# Mutations in a minibinder against a ComK family protein

The target is a ComK family protein from Exiguobacterium.

Target sequence: MRHKITEETLALVPKYGPYGEPQTLLIQEQSEVVLEGHPIKLIEESCLYFGSSMRGRIEAARHILGPNRKTPVLIDWKAQTIFFPTTAKEKAECIWINFKQMKTVQKKGNTVQVEFQTGQRIDTDASAYSIERQRIKTLELAYEMQRRFQEERPMTFNKAR

Starting binder sequence: MYKEIFVIFFTRDGQVVRATLRRVPESEVRRVLRRIRRRYRDYKVLVYRRENRRGYAVVIRER

Co-folded model of the target and the binder:
């Protein structure tokens, strides 16, 4: 059974198999699973599962946040599942982080460590400042989406026909 | 001219308590930020410039 991105997903970390094939370490609240493909492919697939392309979601986020690089991607509005990239999404070392699962970020020696609410940790080459900026930007997006959807309730299905 | 001040409150453990967005006349921004720092003296307060010259993000965390 393949694992998918859910609200329990902490991060997607790029990995490579023994023959150099792209893989993703999918870090969940209670497990870790290695899946085929680059992290960005899993993000793209999750976007489609929830009803629209990643490209369209990035365009919408830029409309809200203004022009920006390393744009957060909203996956599931109801669960507020939003992932932000640690660097340009096209780069091989790009990690995707669930903003709601993040606890702290600290420089540790020559690397930066992100700690999650579960106590699990990952290392990144991105600076602690950059990660905090990405978290704040993602919170700005979440705030605006909550404001909009709070005032425009989801359509309920009318059984009277 | 107006600037937006995005204020985010975190628990000690990094959980978001609430967030608010205020539009503030540019001439009042320094006064508003100073008031926030005074009101939340017992907290950890960090101020970041938002992208695209949109204003500021103020992060307030319980100690």
């Amino acid at each position: 059974m393949r694992h998918k991105i859910t609200e329990e997903t902490l991060a997607l970390v790029p990995k490579y198999g023994p023959y150099g094939e792209p893989q993703t370490l999918l870090i969940q609240e209670q497990s870790e699973v290695v899946l085929e493909g680059h992290p960005i492919k899993l993000i793209e697939e999750s976007c489609l599962y929830f009803g629209s392309s990643m490209r369209g979601r990035i365009e919408a986020a830029r409309h809200i946040l203004g022009p920006n690089r390393k744009t957060p991607v909203l996956i599931d509005w109801k669960a507020q599942t939003i992932f932000f990239p640690t660097t340009a999404k096209e780069k091989a070392e790009c990690i995707w982080i669930n903003f709601k699962q993040m606890k702290t970020v600290q420089k540790k020696g020559n690397t930066v460590q992100v700690e999650f609410q579960t106590g699990q940790r990952i290392d990144t080459d991105a600076s602690a400042y950059s990660i905090e900026r990405q978290r704040i930007k993602t919170l700005e997006l979440a705030y605006e989406m909550q404001r909009r959807f709070q005032e425009e309730r989801p359509m309920t299905f009318n059984k009277a026909r | 001219m107006y600037k937006e001040i995005f204020v985010i409150f975190f628990t000690r453990d990094g959980q978001v308590v609430r967030a608010t967005l205020r539009r503030v006349p540019e001439s009042e921004v320094r006064r508003v930020l100073r008031r926030i720092r005074r009101r939340y003296r017992d907290y950890k307060v960090l101020v970041y410039r938002r992208e695209n010259r949109r204003g500021y993000a103020v992060v307030i965390r319980e100690r």

Every structure and binding effect described here is predicted by computation rather than measured.

## Histidine in place of Phe10

How does histidine in place of Phe10, in the binder's first strand, compare with the starting design?

It probably underperforms, so the start remains the incumbent, the best design so far. Phe10 rests against Arg135 and Leu139 on a target helix, whereas histidine only grazes Arg135. A smaller, more polar ring seems to cover this patch less well.

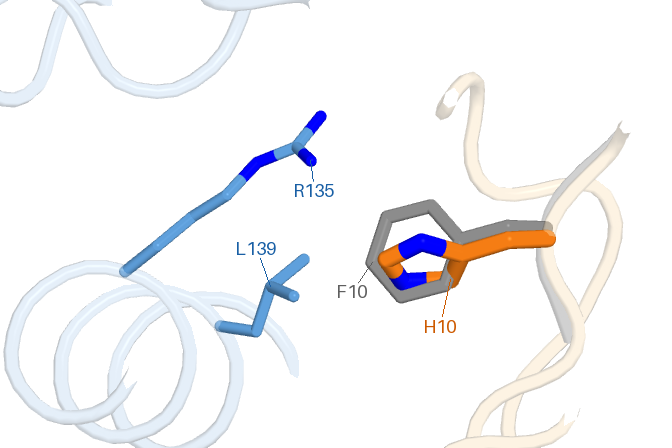
Histidine (orange) in place of the binder's Phe10 (gray), with target residues Arg135 and Leu139 (blue). Here and below, any dashes link polar atoms that lie close in one sampled model; the text counts only contacts that most of the models share.

## Valine in place of Tyr48

Suppose the binder's third strand has valine in place of Tyr48: what happens to binding?

It is predicted to weaken. Tyrosine lies against the target's Tyr129 and Ile136, while valine reaches only Ile136, suggesting that the ring's reach matters. The binder's Arg54 also loses its hold on the target's Leu65.

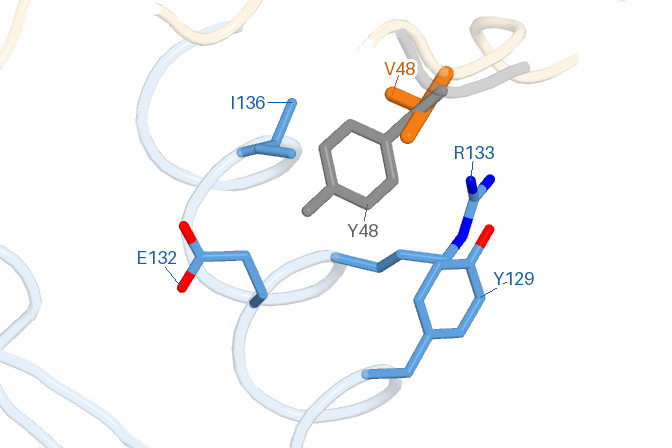
Valine in place of Tyr48, with the target's Tyr129, Glu132, Arg133 and Ile136.

## Isoleucine in place of Asn52

Is a design with isoleucine in place of Asn52, in a binder loop, better, worse or tied?

Far worse, by prediction. Asn52 hydrogen-bonds to the backbone of the target's Pro67, which isoleucine's side chain cannot do. The variant cannot be placed reliably on the target, so the cause is uncertain, but a branched residue may also distort the loop.

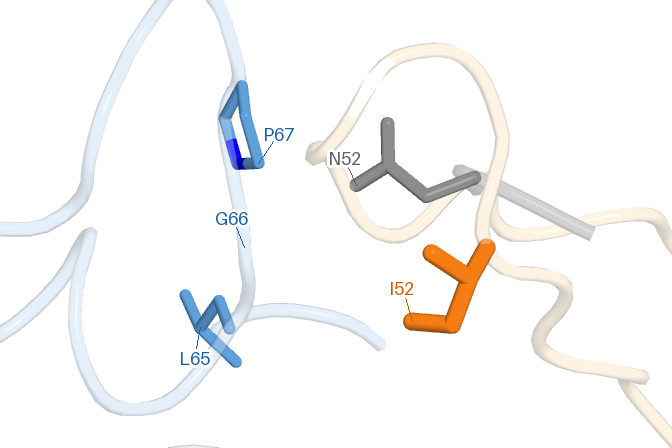
Isoleucine in place of Asn52, overlaid on the earlier design's pose, with the target's Leu65, Gly66 and Pro67.

## Arginine in place of Gln15

How does arginine in place of Gln15, in the loop after the binder's first strand, fare against the incumbent?

It probably matches it and is not kept. Glutamine hydrogen-bonds to the target's Gln117, which arginine merely brushes. That bond appears to be worth little.

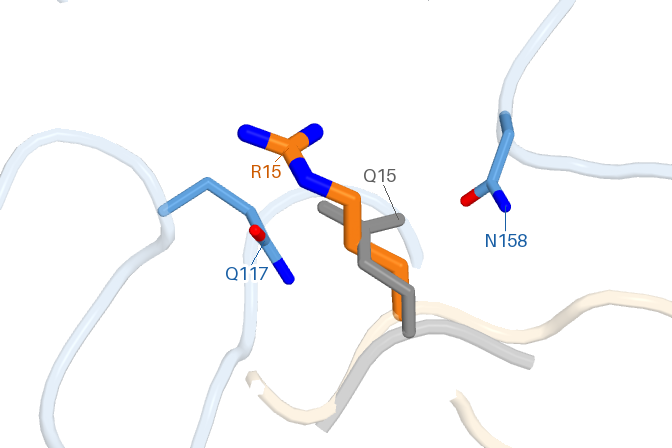
Arginine in place of Gln15, with the target's Gln117 and Asn158.

## Histidine in place of Asp13

What happens if the same binder loop carries histidine in place of Asp13?

Little change in binding is expected, and the incumbent stays. Aspartate skims the target's Lys103 and Gln117, and histidine skims only Lys103, so little seems at stake. The binder's Arg54 loses its hydrogen bond to the target's Leu65 backbone without evident cost.

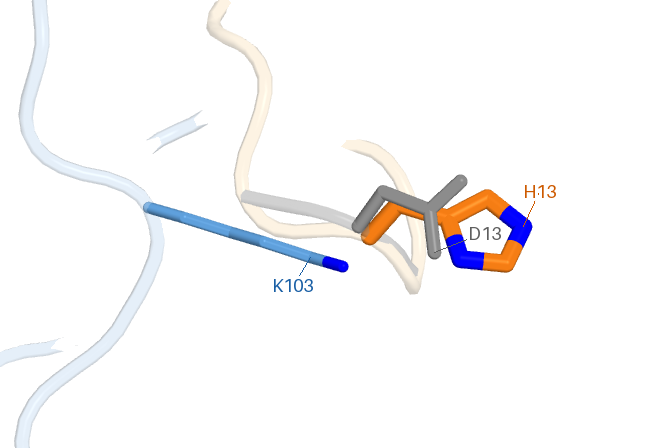
Histidine in place of Asp13, with the target's Lys103.

## Valine in place of Ile8

Does valine in place of Ile8, in the binder's first strand, come out better, worse or level?

It is predicted to be better and becomes the incumbent. Isoleucine presses against the target's Ile136 and Leu139, while valine, one carbon smaller, touches them only lightly. The binder's Phe10 now reaches Ile136, and its Glu51 meets the target's Asn68 and hydrogen-bonds to the Arg69 backbone.

In exchange, the binder's Arg50 and Arg54 stop packing against the target's Glu140 and Leu65, respectively, and its Asn52 loses the bond to Pro67. The smaller side chain may let the binder settle differently against the helix.

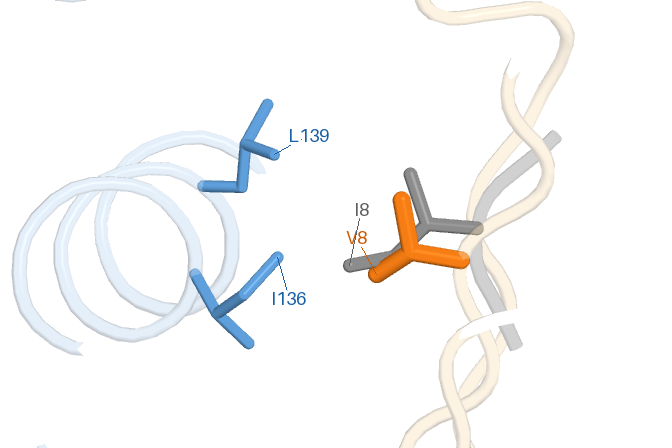
Valine in place of Ile8, with the target's Ile136 and Leu139.

## Tyrosine in place of Val8 and leucine in place of Glu51

How does a binder with tyrosine in place of Val8 and leucine in place of the loop residue Glu51 compare?

It probably falls far short of the incumbent, and no trustworthy bound arrangement emerges. Tyrosine may crowd the target's Ile136 and Leu139, while leucine cannot reproduce Glu51's salt bridge to the target's Lys137. The two mutations come together, so neither can be singled out.

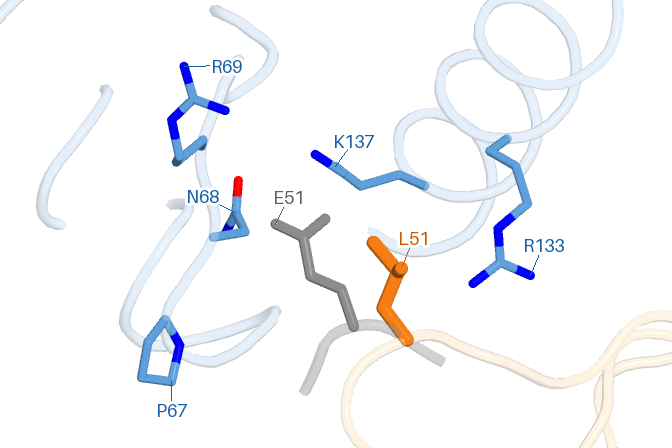
Leucine in place of Glu51, with the target's Asn68, Arg69 and Lys137.

## Glutamine in place of Glu51

Suppose the binder's only new mutation is glutamine in place of Glu51: how does binding respond?

It is expected to weaken. Glutamine still leans on the target's Asn68 but loses the Lys137 salt bridge and the hydrogen bond to the Arg69 backbone. Renewed packing of the binder's Arg50 against the target's Glu140 does not compensate. Since glutamine is nearly glutamate's size, the missing charge is the likely cause.

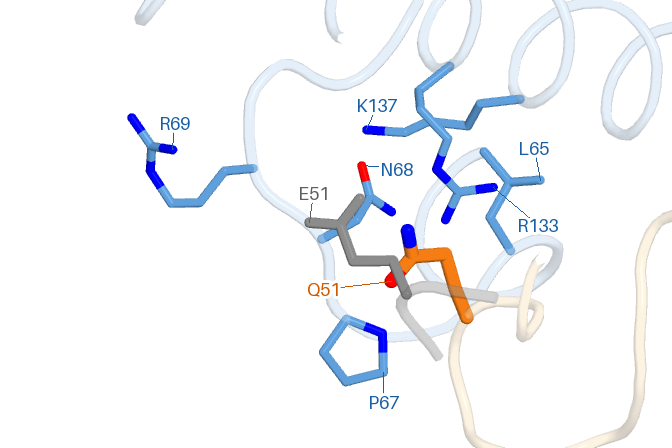
Glutamine in place of Glu51, with the target's Asn68, Arg69 and Lys137.

## Tryptophan in place of Glu51

Is a binder with tryptophan in place of Glu51 better, worse or tied?

The prediction is worse, so Glu51 stays. The large ring spreads over the target's Asn68, Ile136, Lys137 and Glu140, but the salt bridge and backbone hydrogen bond are gone. Broader contact apparently cannot replace well-matched polar interactions here.

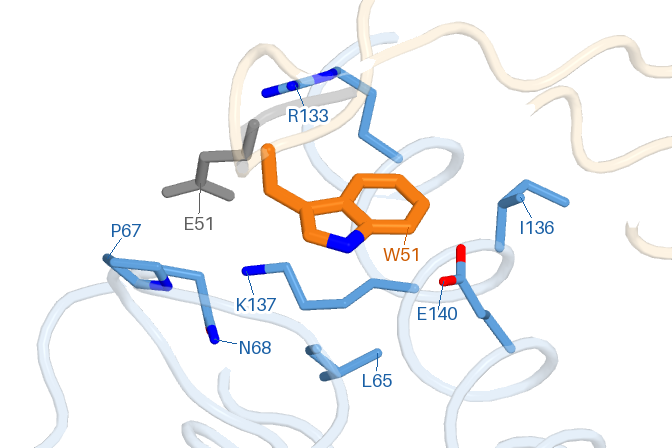
Tryptophan in place of Glu51, with the target's Asn68, Ile136, Lys137 and Glu140.

## Glutamine in place of Gly14 and valine in place of Thr20

How does the binder fare with glutamine in place of Gly14, in a loop, and valine in place of Thr20, in the second strand?

It probably underperforms the incumbent. Glutamine keeps glycine's backbone hydrogen bond to the target's Arg135 and adds contact with its Lys103 and Thr104. Position 20 only grazes the target's Tyr143 either way. These contacts do not explain the loss; the loop may need glycine's flexibility, but neither mutation is tested alone.

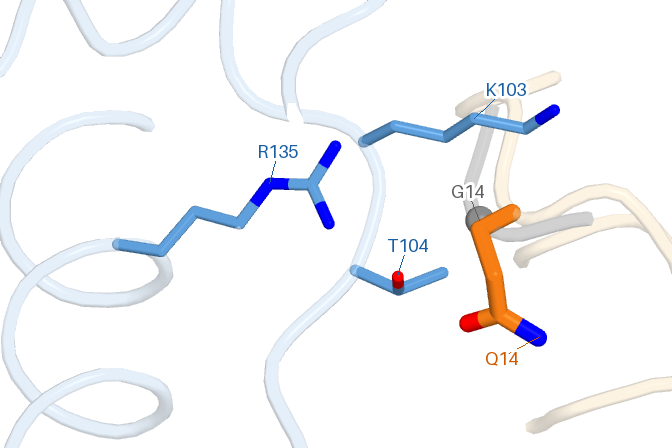
Glutamine in place of Gly14, with the target's Lys103, Thr104 and Arg135.

## Lysine in place of Ala19 and serine in place of Arg54

What happens with lysine in place of Ala19, in the binder's second strand, and serine in place of its loop residue Arg54?

Predicted binding weakens greatly. Lysine lies against the target's Tyr143, which alanine hardly reaches, while serine gives up arginine's faint contact with the target's Ile64, Leu65 and Gly66.

The binder's Asn52 and Arg53 gain hydrogen bonds to the target backbone at Pro67 and Ile64. However, its Glu51 leaves the target's Asn68 and Arg69, and its Phe10 leaves Ile136. This rearrangement may be the cost, and either mutation could drive it.

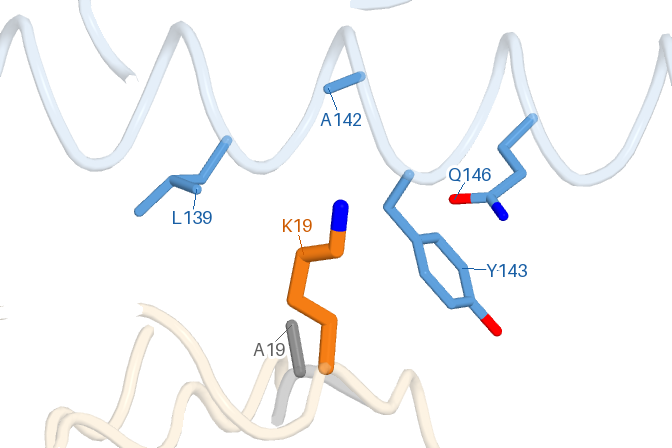
Lysine in place of Ala19, with the target's Leu139, Ala142, Tyr143 and Gln146.

## Glutamate in place of Gln15 and lysine in place of Leu21

Is the binder better, worse or level with glutamate in place of Gln15 and, in its second strand, lysine in place of Leu21?

Better, by prediction, and both mutations pass into the new incumbent. Leucine rests only on the target's Tyr143. Lysine keeps that contact, adds a backbone hydrogen bond to it, lies along the target's Glu144 and forms salt bridges with Glu140 and Glu144. Its hydrocarbon stem suits the ring, and its positive tip suits the acids. Glu15, meanwhile, loses the hydrogen bond to the target's Gln117. This design alone cannot apportion the gain.

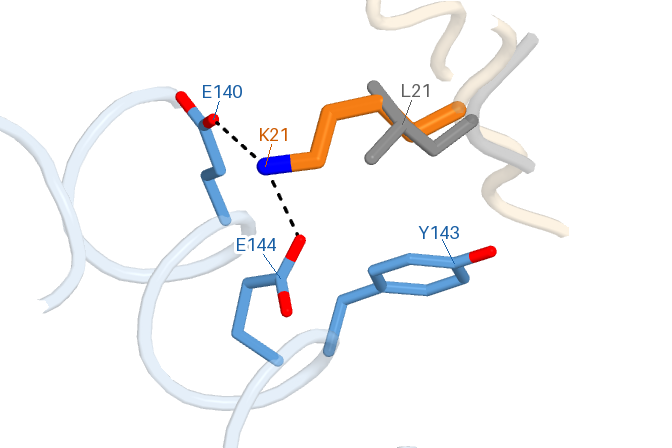
Lysine in place of Leu21, with the target's Glu140, Tyr143 and Glu144.

## Glutamine in place of Glu15

How does glutamine in place of the binder's Glu15 compare with the new incumbent?

It probably matches it, and Glu15 stays. Glutamate brushes the target's Gln117, while glutamine here settles against its Asn158. Because undoing this mutation preserves the advantage, Lys21 is the likely source of the preceding gain.

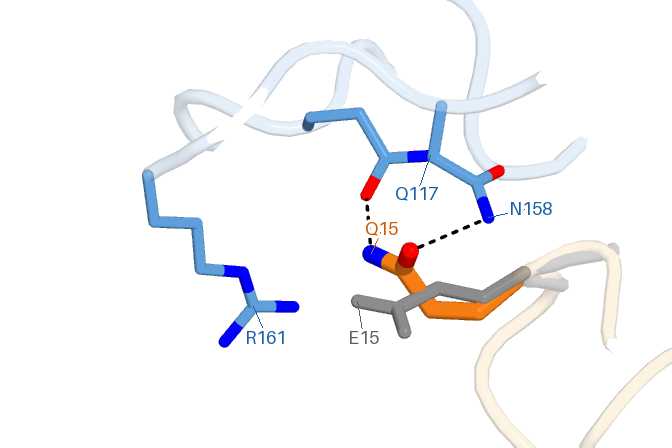
Glutamine in place of Glu15, with the target's Gln117, Asn158 and Arg161.

## Glutamine in place of Glu15 and serine in place of Thr20

Suppose the binder takes both glutamine in place of Glu15 and serine in place of Thr20: what follows?

Computed binding hardly changes, and neither is kept. Glutamine regains the hydrogen bond to the target's Gln117, while serine, like threonine, only skims the target's Tyr143. Neither contact seems to carry much weight.

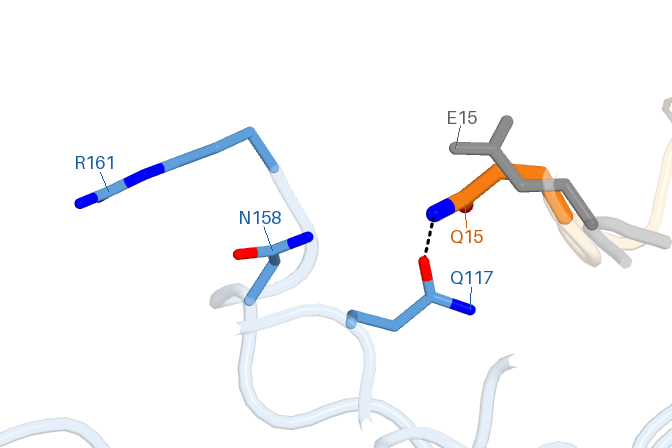
Glutamine in place of Glu15, shown with target residues Gln117, Asn158 and Arg161.

## Serine in place of Phe6

Does serine in place of Phe6, in the binder's first strand, rate as better, worse or a tie?

It is predicted to be far worse, with no dependable placement on the target. Phe6 nestles among the target's Ile136, Leu139, Glu140 and Tyr143, spanning successive helical turns. Small, polar serine presumably leaves this central surface uncovered.

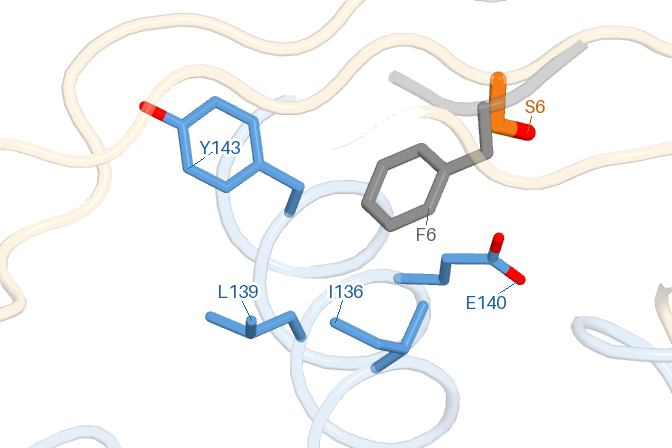
Serine in place of Phe6, with the target's Ile136, Leu139, Glu140 and Tyr143.

## Tryptophan in place of Arg49

How does tryptophan in place of Arg49, in the binder's third strand, fare against the incumbent?

It probably outperforms it and takes over as incumbent. Arg49 makes a backbone hydrogen bond to the target's Arg133, whereas tryptophan has no lasting target contact. Elsewhere, the binder's Arg54 gains a hydrogen bond to the target's Ile64 backbone, and its Arg61 gains a salt bridge with the target's Glu132. The benefit therefore looks indirect, perhaps arising from a steadier or slightly shifted sheet.

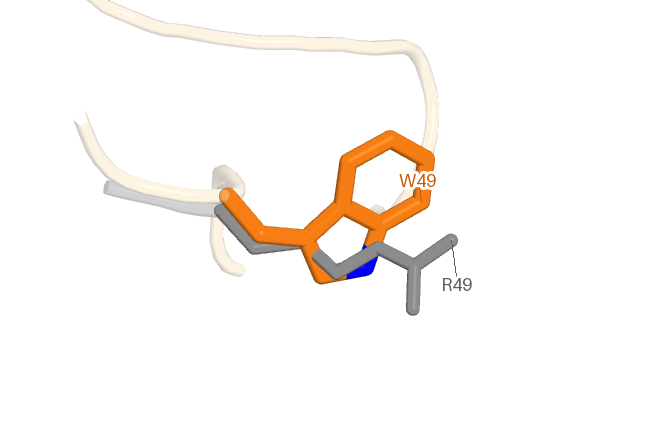
Tryptophan in place of Arg49, with no target residue near enough to be drawn.

## Valine in place of Ala19

What happens if the binder's second strand carries valine in place of Ala19?

Binding is expected to stay about the same, and Ala19 remains. Valine makes fuller contact with the target's Tyr143 than alanine does, but the binder's Lys21 loses its backbone hydrogen bond to that residue. The effects may cancel.

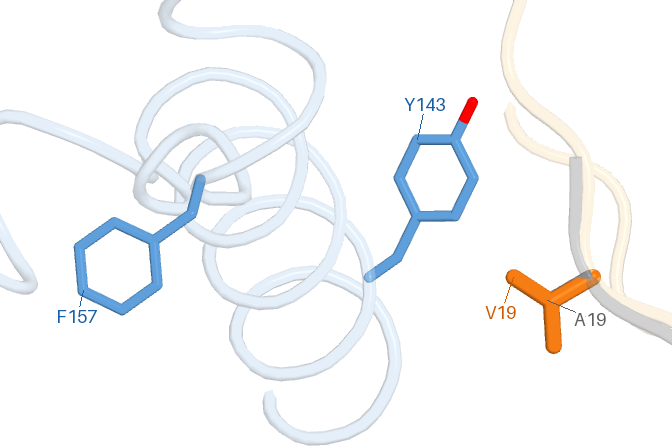
Valine in place of Ala19, with the target's Tyr143 and Phe157.

## Glutamine in place of Glu15, alongside Trp49

With Trp49 in the binder, is glutamine in place of Glu15 better, worse or tied?

The prediction is a tie, so the incumbent stands. Where glutamate only grazes the target's Gln117, glutamine hydrogen-bonds to it and to the target's Asn158, also resting against the latter. Such bonds may do little more than replace bonds to water.

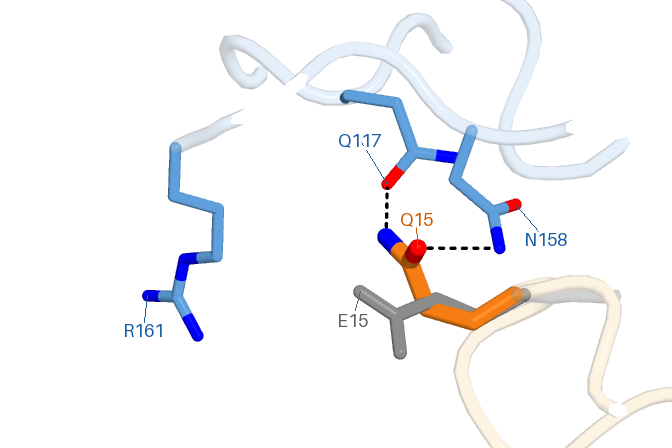
Glutamine in place of Glu15, beside the target's Gln117, Asn158 and Arg161.

## The best design and what the target favors

Which design ranks highest overall?

It carries valine in place of Ile8, glutamate in place of Gln15, lysine in place of Leu21 and tryptophan in place of Arg49. It is predicted to be far better than the start, and its interface is modelled with confidence.

Final binder sequence: MYKEIFVVFFTRDGEVVRATKRRVPESEVRRVLRRIRRRYRDYKVLVYWRENRRGYAVVIRER

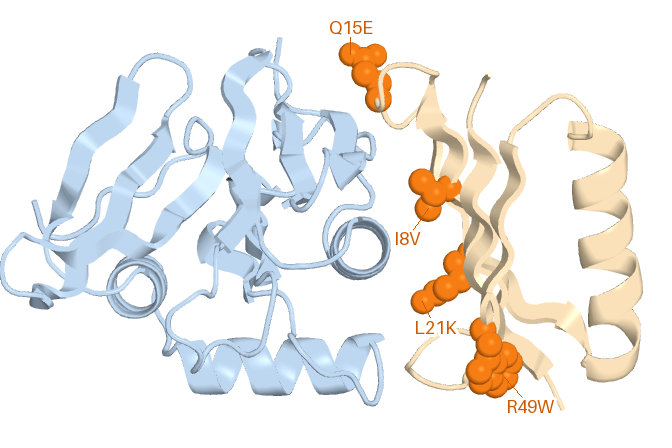
The whole final complex, with the target pale blue, the binder pale orange and side chains that differ from the start as orange spheres.

What does this target want from a binder?

The predictions favor nonpolar cover for the target helix bearing Ile136, Leu139 and Tyr143. The binder supplies it with aromatic Phe6 and Phe10, a compact valine at position 8, and Val16 and Val59. Its Tyr48, which ends up against the target's Arg133, is favored over valine.

Around that patch, the predictions favor complementary charges: binder Lys21 beside the target's Glu140 and Glu144, and binder Glu51 beside its Lys137. The binder's Arg50 and Arg61 also form salt bridges, though neither is varied. Tryptophan is favored at binder position 49, apparently indirectly, while position 15 accepts glutamine, glutamate or arginine.

The predictions argue against shrinking the binder's interface aromatics, removing the charge at 51 or putting isoleucine at 52. Bulk at 8, lysine at 19 and replacement of Gly14 or Arg54 also warrant caution, although that evidence comes mostly from paired mutations.